The target is a nitroreductase domain-containing protein from the fungus Fusarium, possibly a single domain of it.

Target sequence: MPQAFGCRDHIHDDSKPAMPSEQTFQRHEIQSARNAVAETILDRHSTRAFCTGQEVPMSVIEDCFSVAQHAPSSTNIQPWRVTVASGEPLKRLSAALVAAFENKEELKIDAIPESYNHYRSELGHHVYGPNGYNIARGDTEAMTKTLIDNFNFYNAPIVAVISIDRTLNKGDVLSVGIYLQTLLLLLTEKGLGTQVSAAPTGYPDIIRRELGIDENLDILCTVGIGFENKSQHINSLKMPRDDWKQSVRFVME

The starting design is a 64-residue minibinder: MTYEEAVKKLNKFLGGDDDEDDDDEYWTEKDMAKYVINFFGVDDADPETVKLQKQYALLFYTPF

The two are predicted to dock like this:
């Protein structure tokens, strides 16, 4: 039992305040108002310039990781492995990544299938065009800076490297993705900006060497974390989304 | 391969329009291709250089 409330007790109770009718009291209602979760989802965006003069308290970061640990995972194996860098280790990592870029070292980034190229083109037009960085055509110095920012993490003071045991499969990578979004929302709710990127993972051996990450882990992405520099127009960029009906199909009959 | 030919091939890889006029108001895939070819030089007969050009061109389209 107990006894129920929807599920009730004291029936002998003469107080037959009876159990609610099954339909009336067991009926669940849909909440129509948007809640804090939805607002945080809509507020989150990729931060492309971080403040450099304001410290992020590590206790806030630890609290977010503590709560994010409650993300669901297949078989509850909690497959995410996170390495957090700040301070001098982060500066050394950034310097090594920038050097690799400038030395034209092989960058292990895969192209997406050709049928998805229009998404890449649209992203580029938003980011580099007048509503984003607004880089003048032919301004190679400005363009170089935006490319290097991939490797200095847009000046983020804290970087989390997200990894998974390489023996795990696609379903376990899905579980890491759930964890990642959970973490991003927690950080956003605390007032922190985030920037998830695959570009630094194009030099995975540098990341492993500088941060002591074992070969048995596959590096999935990096997350820059810090206060967003709101004086930089690029941080006001909001990426459009397709109509959700393009990716959701109901099969009800 | 000439500079113009190298730019044309990388622009196509990026999904850019071959007919695009340089009078356009925006950075285009062609501008990104030009940047990358200038960064590496025109050694595009070398398969390794072409591979690197393609990899580096993808940096323009990076964060989640």
């Amino acid at each position: 039992m107990p006894q129920a409330f929807g599920c009730r007790d004291h029936i002998h109770d003469d107080s037959k305040p009876a159990m609610p009718s099954e339909q009336t009291f067991q009926r669940h209602e849909i909440q129509s108002a948007r809640n804090a979760v939805a607002e945080t989802i809509l507020d989150r965006h990729s931060t492309r310039a971080f403040c450099t003069g304001q410290e992020v308290p590590m206790s806030v970061i630890e609290d977010c990781f503590s709560v994010a640990q409650h993300a669901p995972s297949s078989t509850n194996i909690q497959p995410w492995r996170v390495t957090v860098a700040s301070g001098e280790p982060l500066k050394r990592l950034s310097a090594a990544l920038v050097a690799a870029f400038e030395n034209k070292e092989e960058l292990k980034i895969d192209a997406i299938p050709e049928s998805y190229n229009h998404y890449r083109s649209e992203l580029g037009h938003h980011v580099y065009g007048p509503n984003g960085y607004n880089i003048a055509r032919g301004d190679t110095e400005a363009m170089t800076k935006t490319l290097i920012d991939n490797f200095n993490f847009y000046n983020a003071p804290i970087v989390a490297v997200i990894s998974i045991d390489r023996t795990l499969n696609k379903g376990d990578v899905l579980s890491v993705g759930i964890y990642l979004q959970t973490l991003l929302l927690l950080l956003t709710e605390k007032g922190l900006g985030t920037q998830v990127s695959a570009a630094p993972t194009g030099y995975p051996d540098i990341i492993r060497r500088e941060l002591g990450i074992d070969e048995n882990l596959d590096i999935l992405c990096t997350v820059g974390i810090g206060f967003e520099n709101k004086s930089q127009h690029i941080n006001s960029l909001k990426m459009p989304r397709d109509d959700w009906k393009q990716s959701v199909r109901f099969v009800m009959e | 391969m000439t500079y113009e030919e190298a730019v044309k091939k990388l622009n196509k890889f990026l999904g850019g329009d071959d007919d695009e006029d340089d009078d356009d108001e925006y950075w285009t895939e062609k501008d990104m291709a030009k940047y990358v070819i200038n960064f590496f030089g025109v050694d595009d007969a070398d398969p390794e250089t072409v591979k690197l050009q393609k990899q580096y061109a993808l940096l323009f389209y990076t964060p989640f």

The site spans helices and loops of the target, mixing hydrophobic residues such as Phe101, Leu107, Tyr128 and Met143 with charged ones such as Arg48, Arg120 and Arg137. All structures, and every gain, loss or tie in binding, are computed rather than measured. Each variant is made from and compared with the incumbent, the best design so far.

## Variant 1: D22N and W27Y

In a binder loop, Asp22 makes a backbone hydrogen bond with target Arg137, while Trp27 lies against target residues 135–138 and Met143, hydrogen bonding to the loop backbone. The double variant is predicted to bind about as well as the incumbent, which stays. Asn22 has no steady partner, and Tyr27 retains only Ile135 and Met143. New packing elsewhere may compensate.

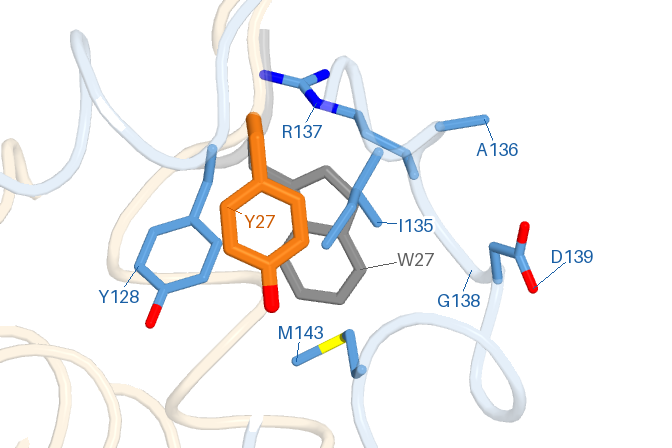
W27Y near target Ile135 and Met143, with the old side chain gray, the new one orange and target residues blue. Only one of the repeated predictions is pictured each time, with dashes for its possible hydrogen bonds; the text counts only contacts that most of the models share.

## Variant 2: D31R and Y56W

Asp31, in binder helix 2, forms a salt bridge with target Arg137. Tyr56, in helix 3, nestles among target Phe101, Lys104, Glu105 and Leu107, hydrogen bonding to Tyr203 and the Glu105 backbone. The pair is worth a look, because it sharply impairs predicted binding. Arg31 trades the salt bridge for a bond to the target's Ile135 backbone, and Trp56 keeps only Phe101 and Lys104. Charge reversal or the missing hydroxyl could each be responsible.

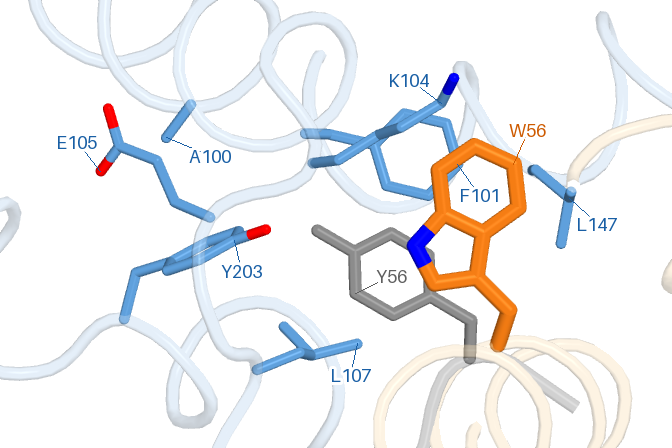
Y56W beside target Phe101, Lys104, Glu105 and Tyr203.

## Variant 3: F13E

Phe13, in binder helix 1, touches target Ala111 and makes a backbone hydrogen bond with Arg120. After F13E, predicted affinity holds, and the incumbent remains. Glu13 only grazes Arg120, suggesting that the ring is dispensable.

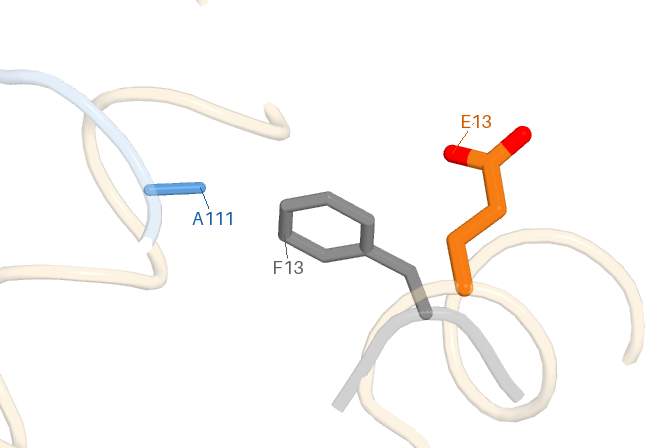
F13E near target Ala111.

## Variant 4: F13L and D24I

Phe13, the binder's contact with target Ala111 and Arg120, changes along with loop residue Asp24, which has a backbone hydrogen bond with target Arg137. This variant is a weaker predicted binder than the incumbent. Leu13 merely brushes target Asn117, Ile24 hardly reaches Arg137, and binder Phe64 loses its backbone bond to target Val196. Since F13E was tolerated, the branched isoleucine is a suspect, though neither mutation is tested alone.

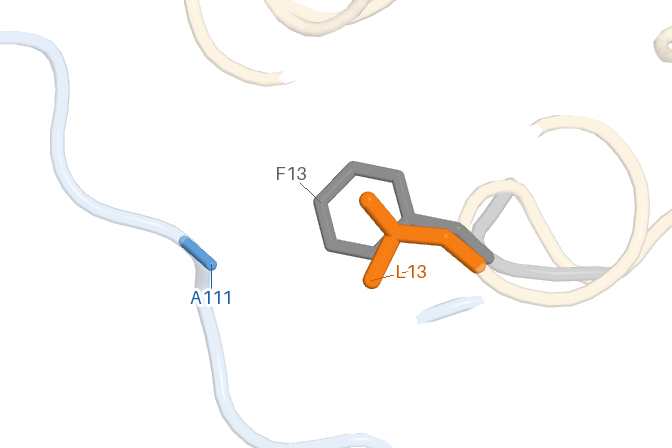
F13L near target Ala111.

## Variant 5: Q55F and L58M

In binder helix 3, Gln55 rests against target Leu107 and hydrogen bonds to its backbone, while Leu58 covers target Ile109 and Ala111. These mutations weaken predicted binding greatly. The binder shifts, leaving Phe55 without a steady contact and Met58 against target Phe101. A phenyl ring cannot replace the amide's hydrogen bond, which may have helped position the helix.

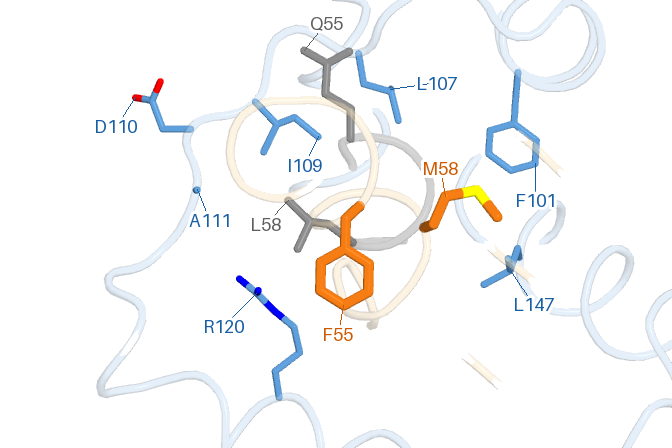
Q55F and L58M near target Phe101, Leu107, Ile109 and Ala111.

## Variant 6: L59E and Y61R

Further along helix 3, Leu59 sits among target Phe101, Leu107 and Phe151, and Tyr61 lies against target Arg120 and Gly124. As a result of the two mutations, predicted affinity decreases. Glu59 gains a hydrogen bond to target Asn150 but brings charge into hydrophobic surroundings. Arg61 touches only the like-charged Arg120. Either mismatch could account for the loss.

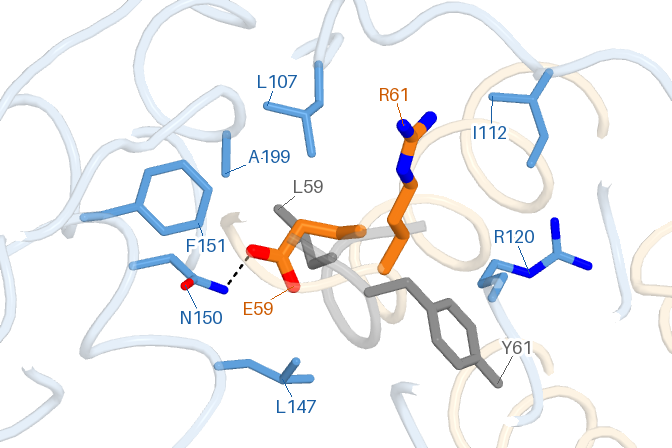
L59E and Y61R near target Leu107, Arg120, Asn150 and Phe151.

## Variant 7: L58I

Binder Leu58, which covers target Ile109 and Ala111, now changes alone. The L58I variant is essentially no different in predicted binding, so the incumbent stands. Isoleucine reaches the same partners, suggesting that this patch accepts either branched hydrophobic shape.

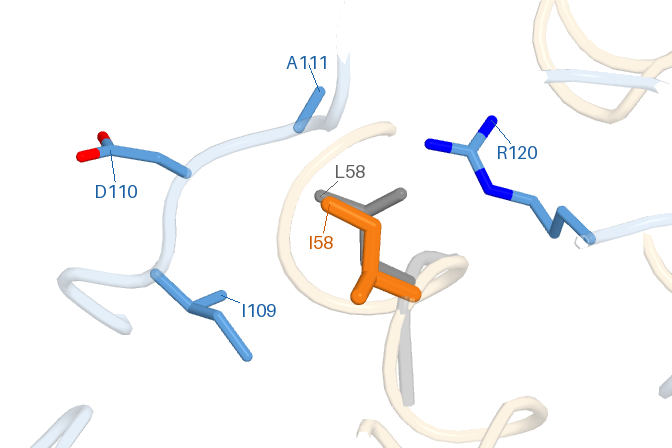
L58I beside target Ile109 and Ala111.

## Variant 8: G15P and F39M

Binder loop residue Gly15 skims target Asn117, Arg120 and Ser121, and Phe39 in helix 2 leans on target Phe101 and Lys104. The combination is worth a look, because it impairs modelled binding. Pro15 fits more closely against its neighbors and Met39 keeps both partners, but binder Phe13 loses its bond to Arg120. The contacts explain little here; proline may strain the turn, or position 39 may prefer a ring.

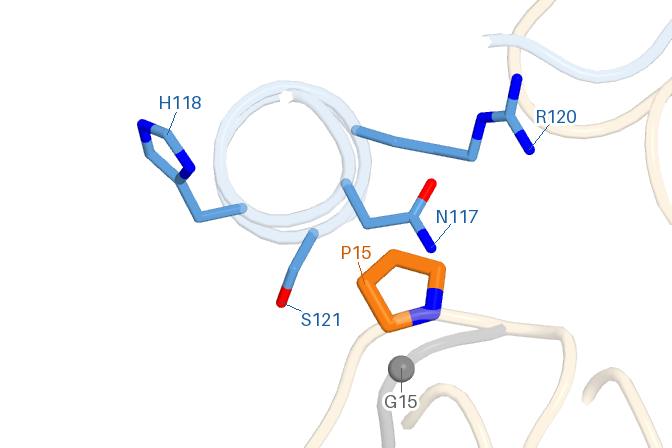
G15P beside target Asn117, Arg120 and Ser121.

## Variant 9: Q55N

Binder Gln55 touches target Leu107 and bonds to its backbone. With Q55N, predicted affinity holds, and the incumbent is retained. Asn55 preserves both interactions, so the amide probably matters more than the length of the side chain.

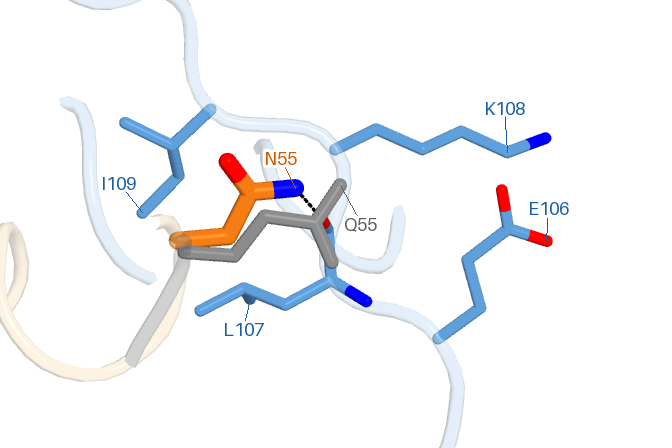
Q55N beside target Leu107.

## Variant 10: Y56K and L58K

Binder Tyr56 occupies the target pocket around Phe101 and Leu107, and Leu58 covers Ile109 and Ala111. The double lysine variant is a much weaker predicted binder. Lys58 keeps its partners and adds a bond to the target's Asp110 backbone, but Lys56 scarcely meets Leu107. The binder's Lys51 salt bridge to target Glu106 and its Gln55 hydrogen bond also vanish. The vacated tyrosine pocket is the likelier cause, although the mutations are not separated.

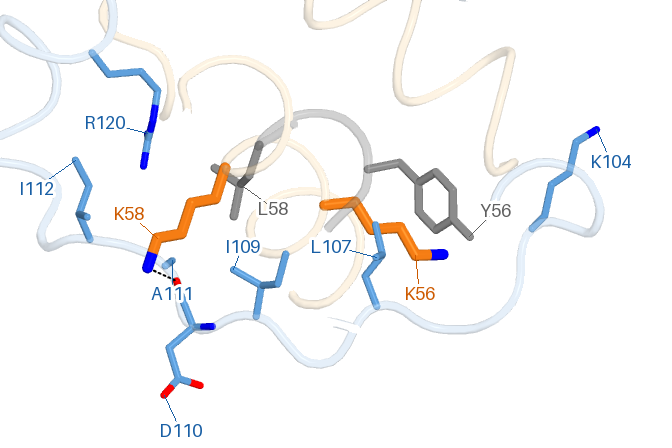
Y56K and L58K near target Leu107, Ile109 and Asp110.

## Variant 11: L14Q

Leu14, at the end of binder helix 1, makes a backbone hydrogen bond with target Arg120. L14Q severely impairs predicted binding. Gln14 has only a glancing contact with target His118, and neighboring binder Phe13 lets go of Ala111 and Arg120. Those losses alone hardly explain the drop, given F13E. Leucine may instead support the binder's own fold.

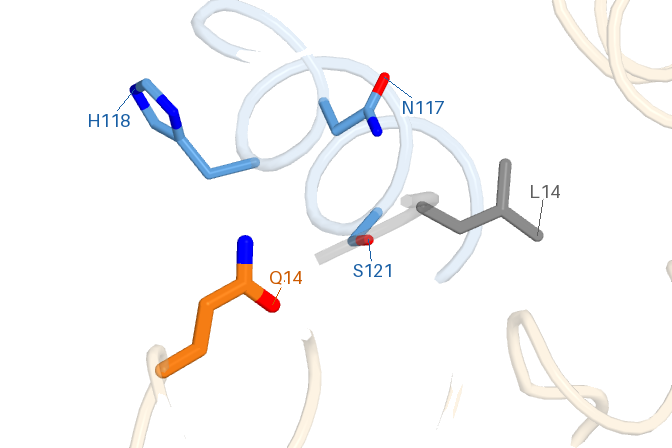
L14Q near target Asn117, His118 and Ser121, with the old binder laid onto the new pose.

## Variant 12: F39Y and F64W

Binder Phe39 leans on target Phe101 and Lys104. The terminal Phe64 touches target Val196 and Ser197 and makes backbone bonds with Ser46 and Val196. After these mutations, predicted affinity is about the same, and the incumbent stays. Tyr39 adds a bond to the Phe101 backbone, while Trp64 loses Ser197 but keeps the rest. Both positions appear to tolerate another aromatic residue.

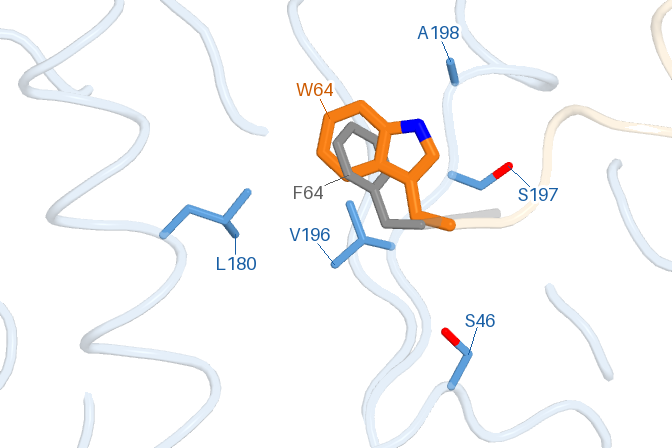
F64W beside target Ser46, Val196 and Ser197.

## Variant 13: D22E and P63F

Binder Asp22 has a backbone bond with target Arg137, and Pro63, in the tail, touches only target Arg48. This variant is a stronger predicted binder and becomes the incumbent, carrying both mutations forward. Glu22 makes little contact with Arg137, but Phe63 reaches target Leu123, Val127 and Tyr128 as well as Arg48. Binder Phe64 swaps its Val196 backbone bond for one with Arg48. Burying a ring against this hydrophobic patch plausibly explains the gain, though P63F is not tested alone.

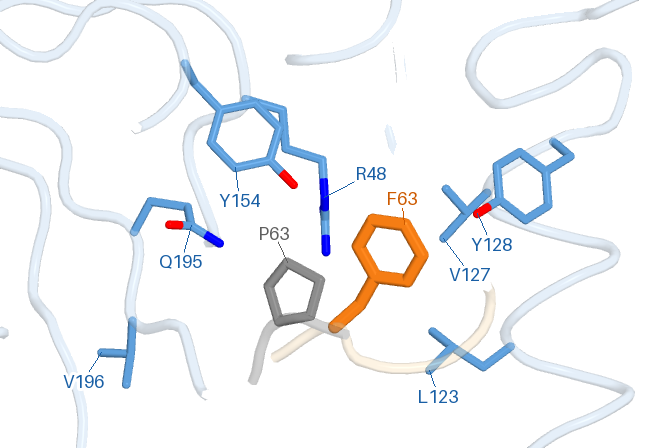
P63F among target Arg48, Leu123, Val127 and Tyr128.

## Variant 14: D24A

Asp24, in the binder's acidic loop, makes a backbone bond with target Arg137. D24A is worth a look, because it improves predicted binding, and it joins the incumbent. Ala24 keeps the bond and also nestles against Arg137, while binder Tyr56 gains a bond to the target's Ala100 backbone. Removing a charge may ease repulsion within the loop. Isoleucine removed it too, in a variant that fared worse, so small size may also count.

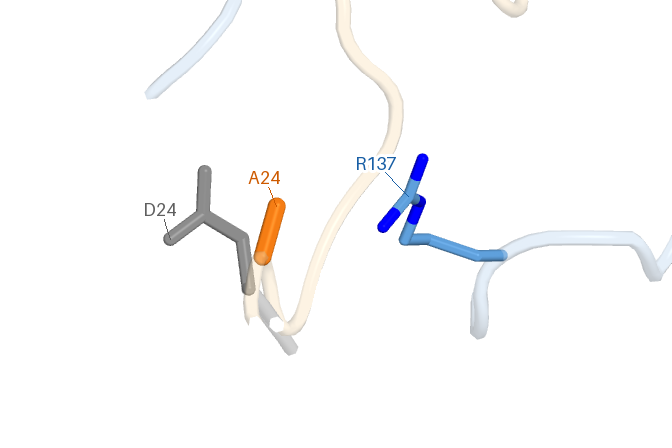
D24A beside target Arg137.

## Variant 15: Q55M and F63Y

Binder Gln55 bonds to the target's Leu107 backbone, and Phe63 lies among target Arg48, Leu123, Val127 and Tyr128. As a result of these mutations, predicted affinity falls steeply. The binder shifts, Met55 finds no lasting partner, and Tyr63 leaves the hydrophobic patch for target Val196, making backbone bonds with Ser46 and Arg48. The added hydroxyl may fit the patch poorly, but the shift also echoes the earlier variant lacking an amide at position 55.

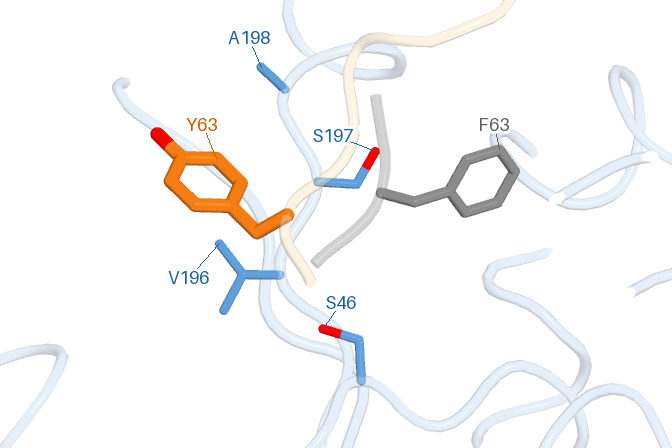
F63Y near target Ser46 and Val196, with the old binder laid onto the new pose.

## What the target wants

The best design is variant 14, which carries D22E, D24A and P63F. It is predicted to bind better than the starting design, with a confidently modelled interface.

Final sequence: MTYEEAVKKLNKFLGGDDDEDEDAEYWTEKDMAKYVINFFGVDDADPETVKLQKQYALLFYTFF

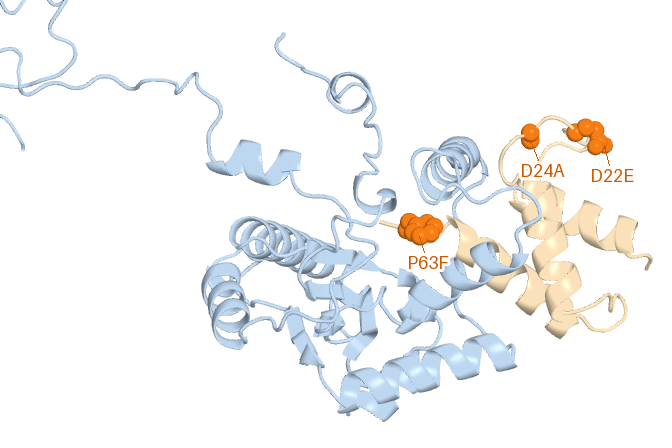
The final complex, with the target pale blue, the binder pale orange and side chains that differ from the start as orange spheres.

The predictions favor an interface built on binder helix 3 and the tail: an amide at 55 for the target's Leu107 backbone, tyrosine at 56 for the pocket by Phe101 and Tyr203, leucine or isoleucine at 58, leucine at 59, and phenylalanine at 63 for target Leu123, Val127 and Tyr128. Elsewhere in the binder, they favor leucine at 14, aromatic residues at 39, 61 and 64, and alanine at 24 with aspartate at 31 to engage target Arg137. Positions 13, 22 and 27 appear more forgiving.

They disfavor glutamine at 14, hydrophobic replacements at 55, substitutes for Tyr56, and new charges at 31, 58, 59 or 61 of the kinds tried here. Apart from L14Q, these warnings rest on paired mutations, so the blame for any single position remains an inference.